Biochemist: The target is bacterial D-ribose pyranase.

Target sequence: MLKSIDPILTPDLLWLLASMGHGDDLVFVDANHPATRIAQSTHSQRLIQLPGISMETAIRAIMSVYPLDDFDPDPVRVMMPVDDPERVPDVQRAVLAEIERAAGRSVTPGKLARPDFYRAAAAGFGVVQVGDSRGYGCFLIRKGVIS

Starting minibinder: SEEVEEAVEELLELGKKYLTEEQYKKFKRNLEFVAKLHGDNFEGWGQFLVYFFRRFAPVEVSVLRKFLEIVARYKGLSGEELEKFVEKYVREYQ

In silico complex, binder last:
Amino acid sequence: MLKSIDPILTPDLLWLLASMGHGDDLVFVDANHPATRIAQSTHSQRLIQLPGISMETAIRAIMSVYPLDDFDPDPVRVMMPVDDPERVPDVQRAVLAEIERAAGRSVTPGKLARPDFYRAAAAGFGVVQVGDSRGYGCFLIRKGVIS
Amino acid sequence: SEEVEEAVEELLELGKKYLTEEQYKKFKRNLEFVAKLHGDNFEGWGQFLVYFFRRFAPVEVSVLRKFLEIVARYKGLSGEELEKFVEKYVREYQ
């Protein structure tokens, strides 16, 4: 336990977040994704699993220490629903709200079709999988610099 | 601001010369965002240029220097201070 650090931020999760460089993507996914296989393709090959909490709770903890990129207009990218690309899944709206609160600005997510999301995820730094069963909880979150 | 808009225009004109069409479209999109978000904090623009060229459009150091010199001028630097600014980011790029 560290003073002023959310307990959700375990040593392994802190290591992952701290090890990411500016412009690296964190793969942040719900329980429904093939996180183990995706993680094997990532730079760190690390998978951090956060059971028993919602994605909102997890991202709030992460964003308390993780700077969002401010050089790309869509530092957050999401998987769009196959059946309705214009629909905003509940989990995406909830997670984006937490990211906006932490960043102090509006964030319009980039939208990726399913194959493009998995391709971009494989190029990411590492994977955090949350034990949240809601569908389309799939995000790429680009790390910025601490100013 | 008029300074910010002029800086964007000058950097985009240089981008047309050194970037492919695809790279230029992305450069314009990202640069306009950086200008909107960071305004006249031109130190942030130097960091952006290193980020962009390393990640999306690798160029010779001599080309990067041209972009950084524009930013340094809009930051109000000249002479030795301009060169220090440029060398800082060239070192970071390498």
């Amino acid at each position: 336990m560290l003073k002023s650090i959310d307990p959700i931020l375990t040593p392994d999760l802190l290591w992952l977040l701290a090890s990411m460089g500016h412009g690296d993507d964190l793969v942040f996914v719900d329980a429904n994704h093939p996180a183990t296989r995706i993680a094997q393709s990532t730079h760190s090959q690390r998978l951090i699993q956060l059971p028993g909490i919602s994605m909102e709770t997890a991202i709030r903890a992460i964003m308390s220490v993780y700077p969002l990129d401010d050089f790309d207009p869509d530092p957050v990218r999401v998987m769009m629903p196959v059946d309705d690309p214009e629909r905003v899944p509940d989990v995406q709206r909830a997670v984006l709200a937490e990211i906006e609160r932490a960043a102090g600005r509006s964030v319009t997510p980039g939208k990726l079709a399913r194959p493009d999301f998995y391709r971009a995820a494989a190029a990411g730094f590492g994977v955090v999988q949350v034990g949240d069963s809601r569908g389309y909880g799939c995000f790429l979150i680009r790390k910025g610099v601490i100013s | 601001s008029e300074e910010v808009e002029e800086a964007v225009e000058e950097l985009l004109e240089l981008g047309k010369k050194y970037l492919t069409e695809e790279q230029y479209k992305k450069f314009k999109r990202n640069l306009e965002f950086v200008a909107k978000l960071h305004g006249d904090n031109f130190e942030g623009w130097g960091q952006f240029l290193v980020y962009f060229f390393r990640r999306f459009a690798p160029v010779e150091v001599s080309v990067l220097r041209k972009f950084l010199e524009i930013v340094a001028r809009y930051k109000g630097l000249s002479g030795e201070e301009l060169e220090k600014f440029v060398e800082k980011y060239v070192r970071e790029y390498q």

Structural biologist: All structures and binding effects here are predictions, and none of these binders has been made or assayed.

Biochemist: The first round is H38M, in the binder's second helix. What happens?

Structural biologist: It is predicted to be tolerated, with no real change. Histidine hydrogen-bonds to the side chain and backbone of target D70, whereas methionine rests against F71 in the same target loop. Nonpolar contact may compensate for the lost bonds. The working design keeps H38.

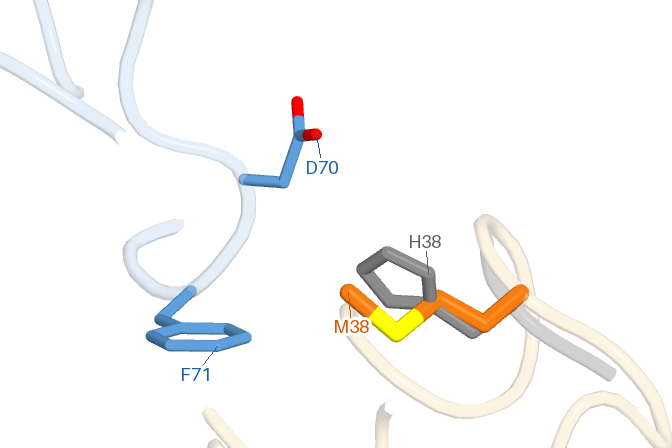
H38M beside target D70 and F71, with the old side chain gray, the new one orange and target residues blue. In every panel, a dashed line is a polar contact in that particular model; the text goes by what most predictions agree on, which may be fewer bonds.

Biochemist: What about G44V, in helix 3?

Structural biologist: Predicted affinity is higher. Glycine hardly reaches target F71, but valine sits against the ring. Covering that hydrophobic surface probably outweighs the loss of binder H38's bond to the target D70 backbone. V44 enters the working design.

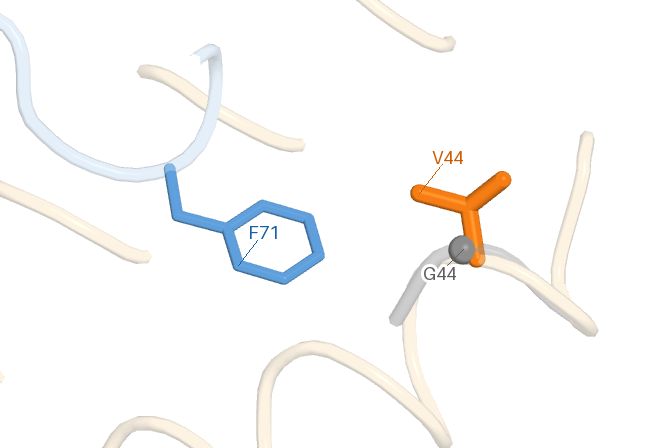
G44V with target F71.

Biochemist: And G15A+V44K+S62G?

Structural biologist: This outperforms the working design in silico, and all three mutations carry forward. K44 trades valine's contact with target F71 for a salt bridge to target D70 and a hydrogen bond to target S147. Binder H38 also regains its backbone bond. Positions 15 and 62, in binder helices 1 and 4, make no lasting target contact before or after, so lysine is the likeliest contributor, though this round doesn't isolate it.

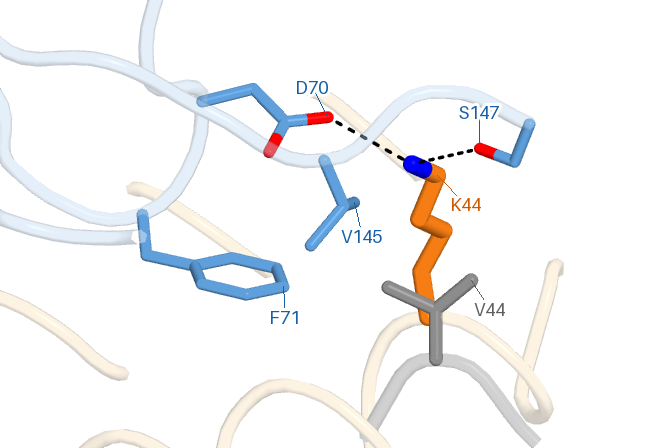
V44K among target D70, F71, V145 and S147.

Biochemist: How does K26R+R29V+F33M fare in helix 2?

Structural biologist: It underperforms badly in silico. Previously, binder K26 and R29 formed salt bridges with target D72 and D74, respectively, while F33 lay across the target loop from D70 to P73. The variant cannot be placed reliably on the target, so its contacts are unknown, and no single mutation can take the blame.

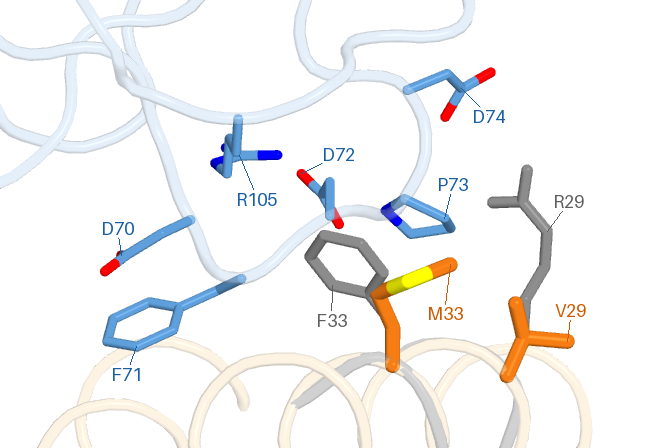
F33M and R29V, overlaid on the earlier design's pose, with target D70 through D74 and R105.

Biochemist: What does V34F do in that helix?

Structural biologist: It lowers predicted affinity. Both side chains touch target F71, but the larger ring seems to disturb its neighbors. Binder N30 and H38 lose their bonds to the target backbone, and L37 leaves target D70. New contacts, including a hydrogen bond from binder Y51 to target D69, apparently don't compensate.

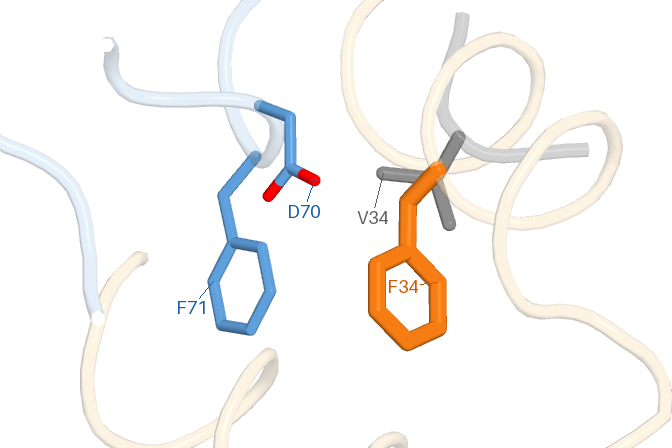
V34F next to target D70 and F71.

Biochemist: And F33E?

Structural biologist: That is predicted to be severely damaging. Glutamate still touches target F71, D72 and P73, but not D70, and binder N30 and H38 again lose their backbone bonds. A carboxylate is probably a poor substitute for an aromatic face against such an acidic loop.

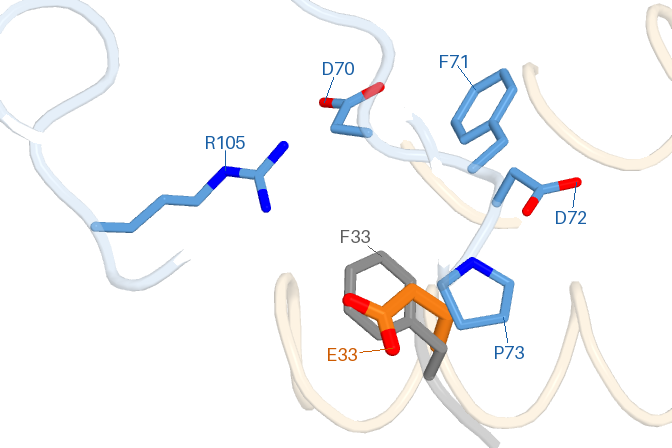
F33E with target D70 through P73 and R105.

Biochemist: In helix 3, what comes of F48I?

Structural biologist: Predicted affinity is much lower. Isoleucine still meets target F71, but binder V34 no longer does. Binder K26 loses its salt bridge to target D72, and H38 a hydrogen bond to target D70. The broad ring at binder position 48 may seat the target loop so that these other contacts can form.

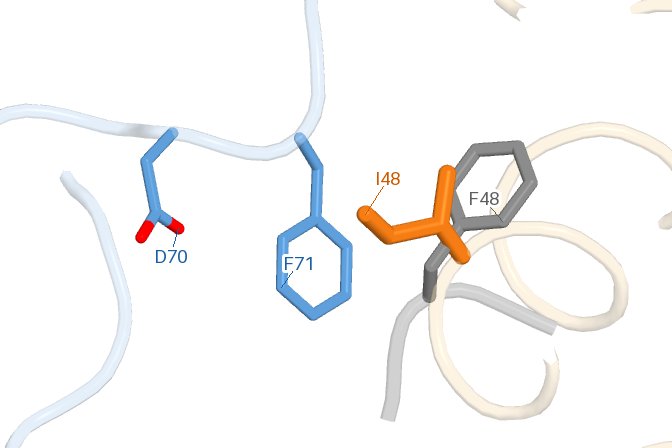
F48I near target D70 and F71.

Biochemist: How about F33Y?

Structural biologist: It underperforms in silico. Tyrosine retains phenylalanine's contacts with target D70 through P73 and adds a hydrogen bond to target R105, so the contacts don't explain the result. Stripping water from the hydroxyl might cost more than the bond returns.

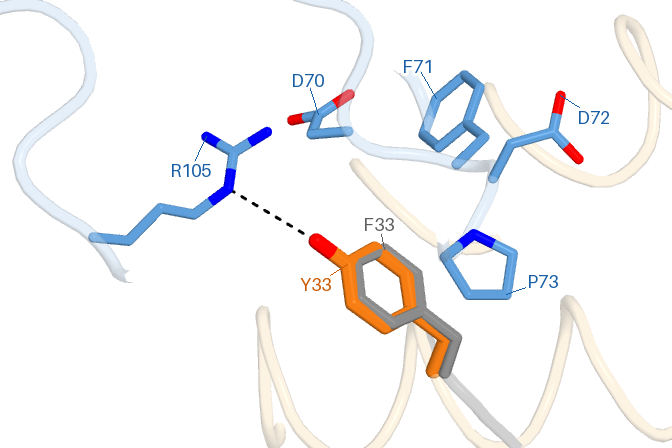
F33Y alongside target D70 through P73 and R105.

Biochemist: What is the result for R29M?

Structural biologist: A large drop in predicted affinity. Arginine lies against target P73 and pairs with target D74, whereas methionine finds no stable partner. The binder shifts, and its Q47 comes away from target F71. This suggests that the charge pair helps position the binder, something a long neutral side chain cannot replace.

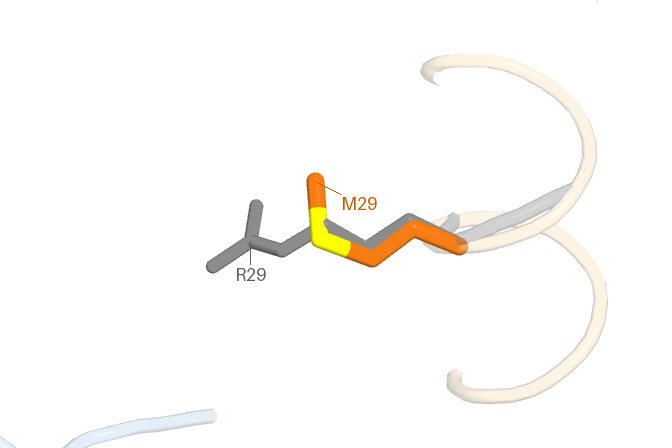
R29M, with the old binder overlaid on the new pose and no target residue near enough to draw.

Biochemist: What does F56Y do in helix 3?

Structural biologist: It is predicted to be advantageous and joins the working design. Phenylalanine only grazes target R142. Tyrosine hydrogen-bonds to both R142 and D72 of the target and leans against D72, as binder Y51 now does too. The hydroxyl seems to supply the reach and polarity these charged partners need, although binder R55 no longer packs against target G23.

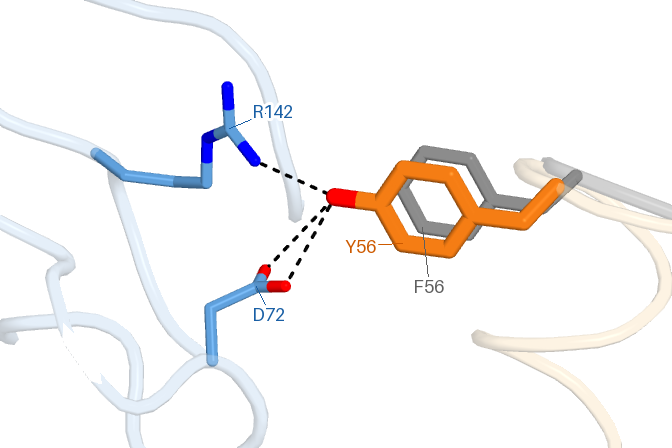
F56Y with target D72 and R142.

Biochemist: And L37R, in helix 2?

Structural biologist: Predicted affinity is lower. Leucine touches target D70 and R105. Arginine keeps only the R105 contact, putting positive charges together, and binder K44 loses its salt bridge to target D70. Those costs plausibly exceed the gains elsewhere, which include a salt bridge between binder R55 and target D25.

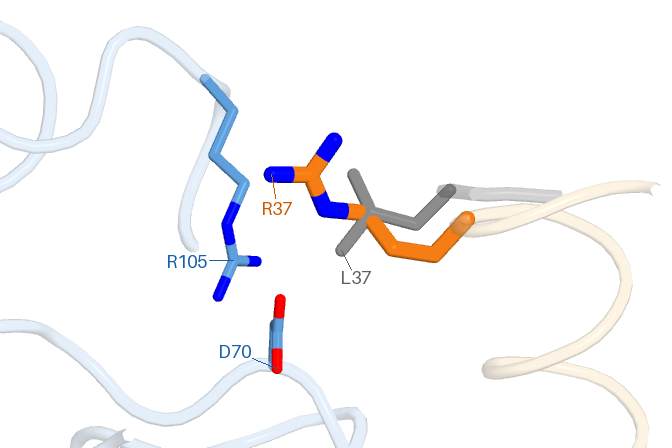
L37R beside target D70 and R105.

Biochemist: How does Y51N+R55T+Y56H, all in helix 3, turn out?

Structural biologist: In silico, it underperforms by a wide margin. N51 keeps contact with target F71 and bonds to the target H22 backbone, but gives up tyrosine's hold on target D72. T55 loses arginine's bond to the target G23 backbone, and H56 loses the links to target D72 and R142. The shorter side chains may not span the gap, though their individual effects can't be separated.

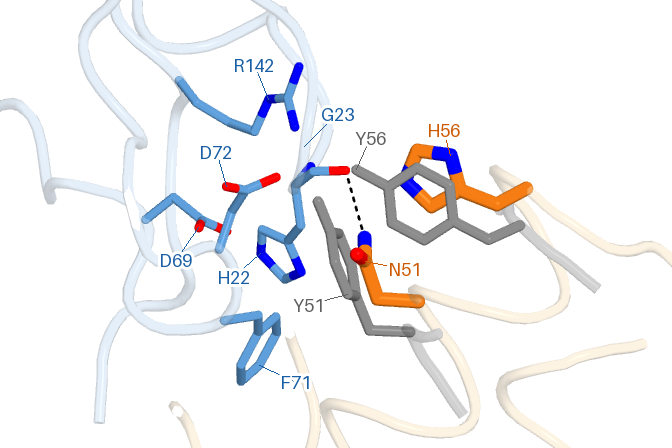
Y51N and Y56H with target H22, G23, D69, F71, D72 and R142.

Biochemist: What about N30L, in helix 2?

Structural biologist: It is predicted to be damaging. Asparagine hydrogen-bonds to target D72 and the backbone of target F71. Leucine lies against target D72 and P73 but cannot make such bonds, and binder Y51 and Y56 lose theirs to D72 as well. The small amide appears to support a wider polar network.

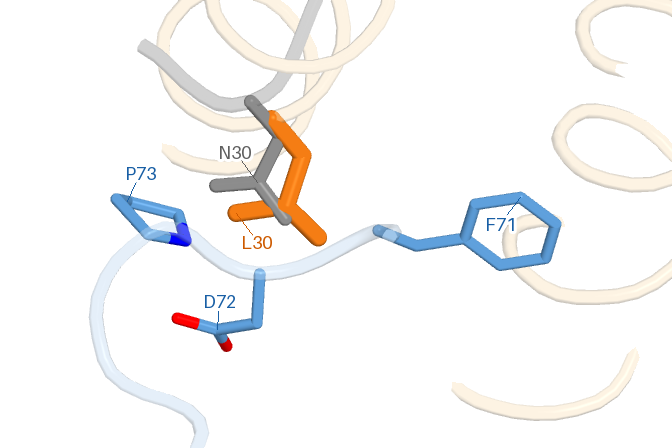
N30L near target F71, D72 and P73.

Biochemist: What happens with R55E?

Structural biologist: Predicted affinity falls sharply. Binder R55 sits near target R142, so reversing its charge might look attractive. But arginine also bonds to the backbone of G23 in a target strand, while glutamate makes no persistent target contact. A long hydrogen-bond donor seems to matter more here than relief from repulsion.

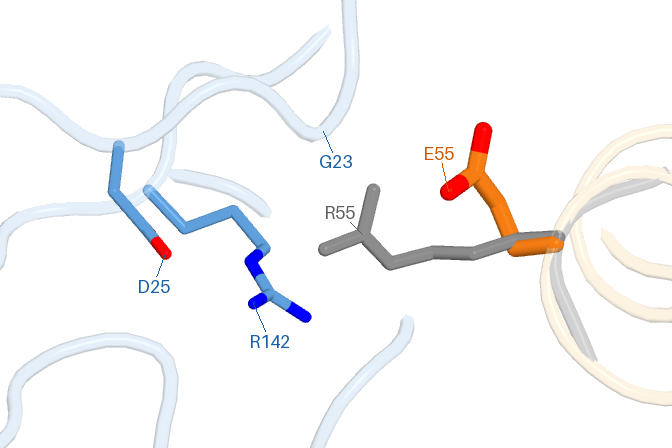
R55E with target G23, D25 and R142.

Biochemist: And F33K?

Structural biologist: It underperforms heavily in silico. Lysine bonds to the backbone of target D72 and P73, but loses the ring's contacts with target D70 and F71 and brings positive charge near target R105. The salt bridges from binder R29 and K44 also disappear. Together with the glutamate and tyrosine results, this points to a preference for a wholly nonpolar ring.

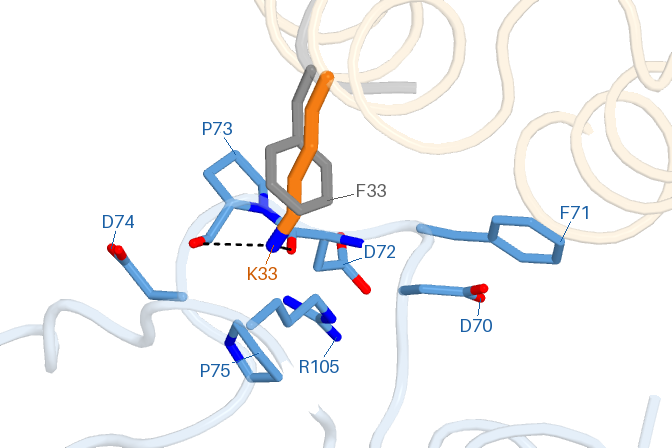
F33K among target D70 through P75 and R105.

Biochemist: What does H38Y+R55Y+K88E give?

Structural biologist: Much lower predicted affinity. Y38 still touches and hydrogen-bonds to target D70, but lacks histidine's backbone bond. Y55 loses the link to target G23, and position 88, in binder helix 5, has no settled target contact either way. Binder K44's salt bridge also goes, as do the bonds from binder N30 and Y51 to target D72. Losing R55 is a reasonable suspect given R55E, but the other mutations may contribute.

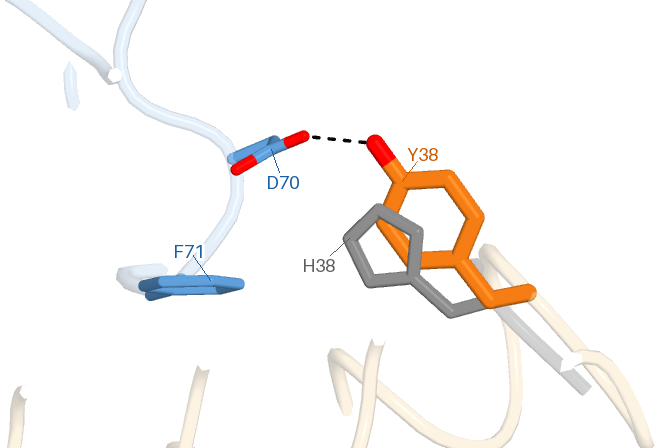
H38Y next to target D70 and F71.

Biochemist: Which design comes out best overall?

Structural biologist: The working design carrying G15A+G44K+F56Y+S62G. Its predicted affinity is far higher than the starting binder's, and its interface is modelled with confidence.

Final sequence: SEEVEEAVEELLELAKKYLTEEQYKKFKRNLEFVAKLHGDNFEKWGQFLVYFFRRYAPVEVGVLRKFLEIVARYKGLSGEELEKFVEKYVREYQ

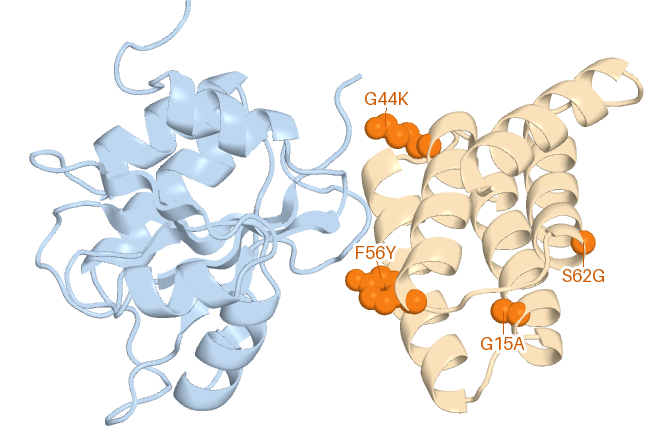
The whole final complex, with the target pale blue, the binder pale orange and side chains that differ from the start as orange spheres.

Biochemist: So what does this target want from a binder?

Structural biologist: The predictions favor a nonpolar seat for target F71, surrounded by polar partners for the acidic loop it belongs to. Binder F33, V34, Q47, F48 and Y51 form that seat. Phenylalanine is preferred at 33 and 48, compact valine over phenylalanine at 34, and neutral leucine over arginine at 37, beside target R105.

Around the seat, they favor positive side chains at binder positions 29 and 44, facing target D74 and D70, although the evidence for K44 comes from a combined change. Target D72 is best served by hydrogen bonds from binder N30, Y51 and Y56, with Y56 also reaching target R142. Binder position 55 favors arginine for the target G23 backbone, while 38 accepts histidine or methionine.

The changes to avoid in the binder, as modelled, are a charge or hydroxyl at 33, extra bulk at 34, loss of the ring at 48, positive charge at 37, nonpolar replacements at 29 or 30, and giving up R55. An added hydrogen bond is no guarantee: the same phenylalanine-to-tyrosine mutation raises predicted affinity at 56 and lowers it at 33.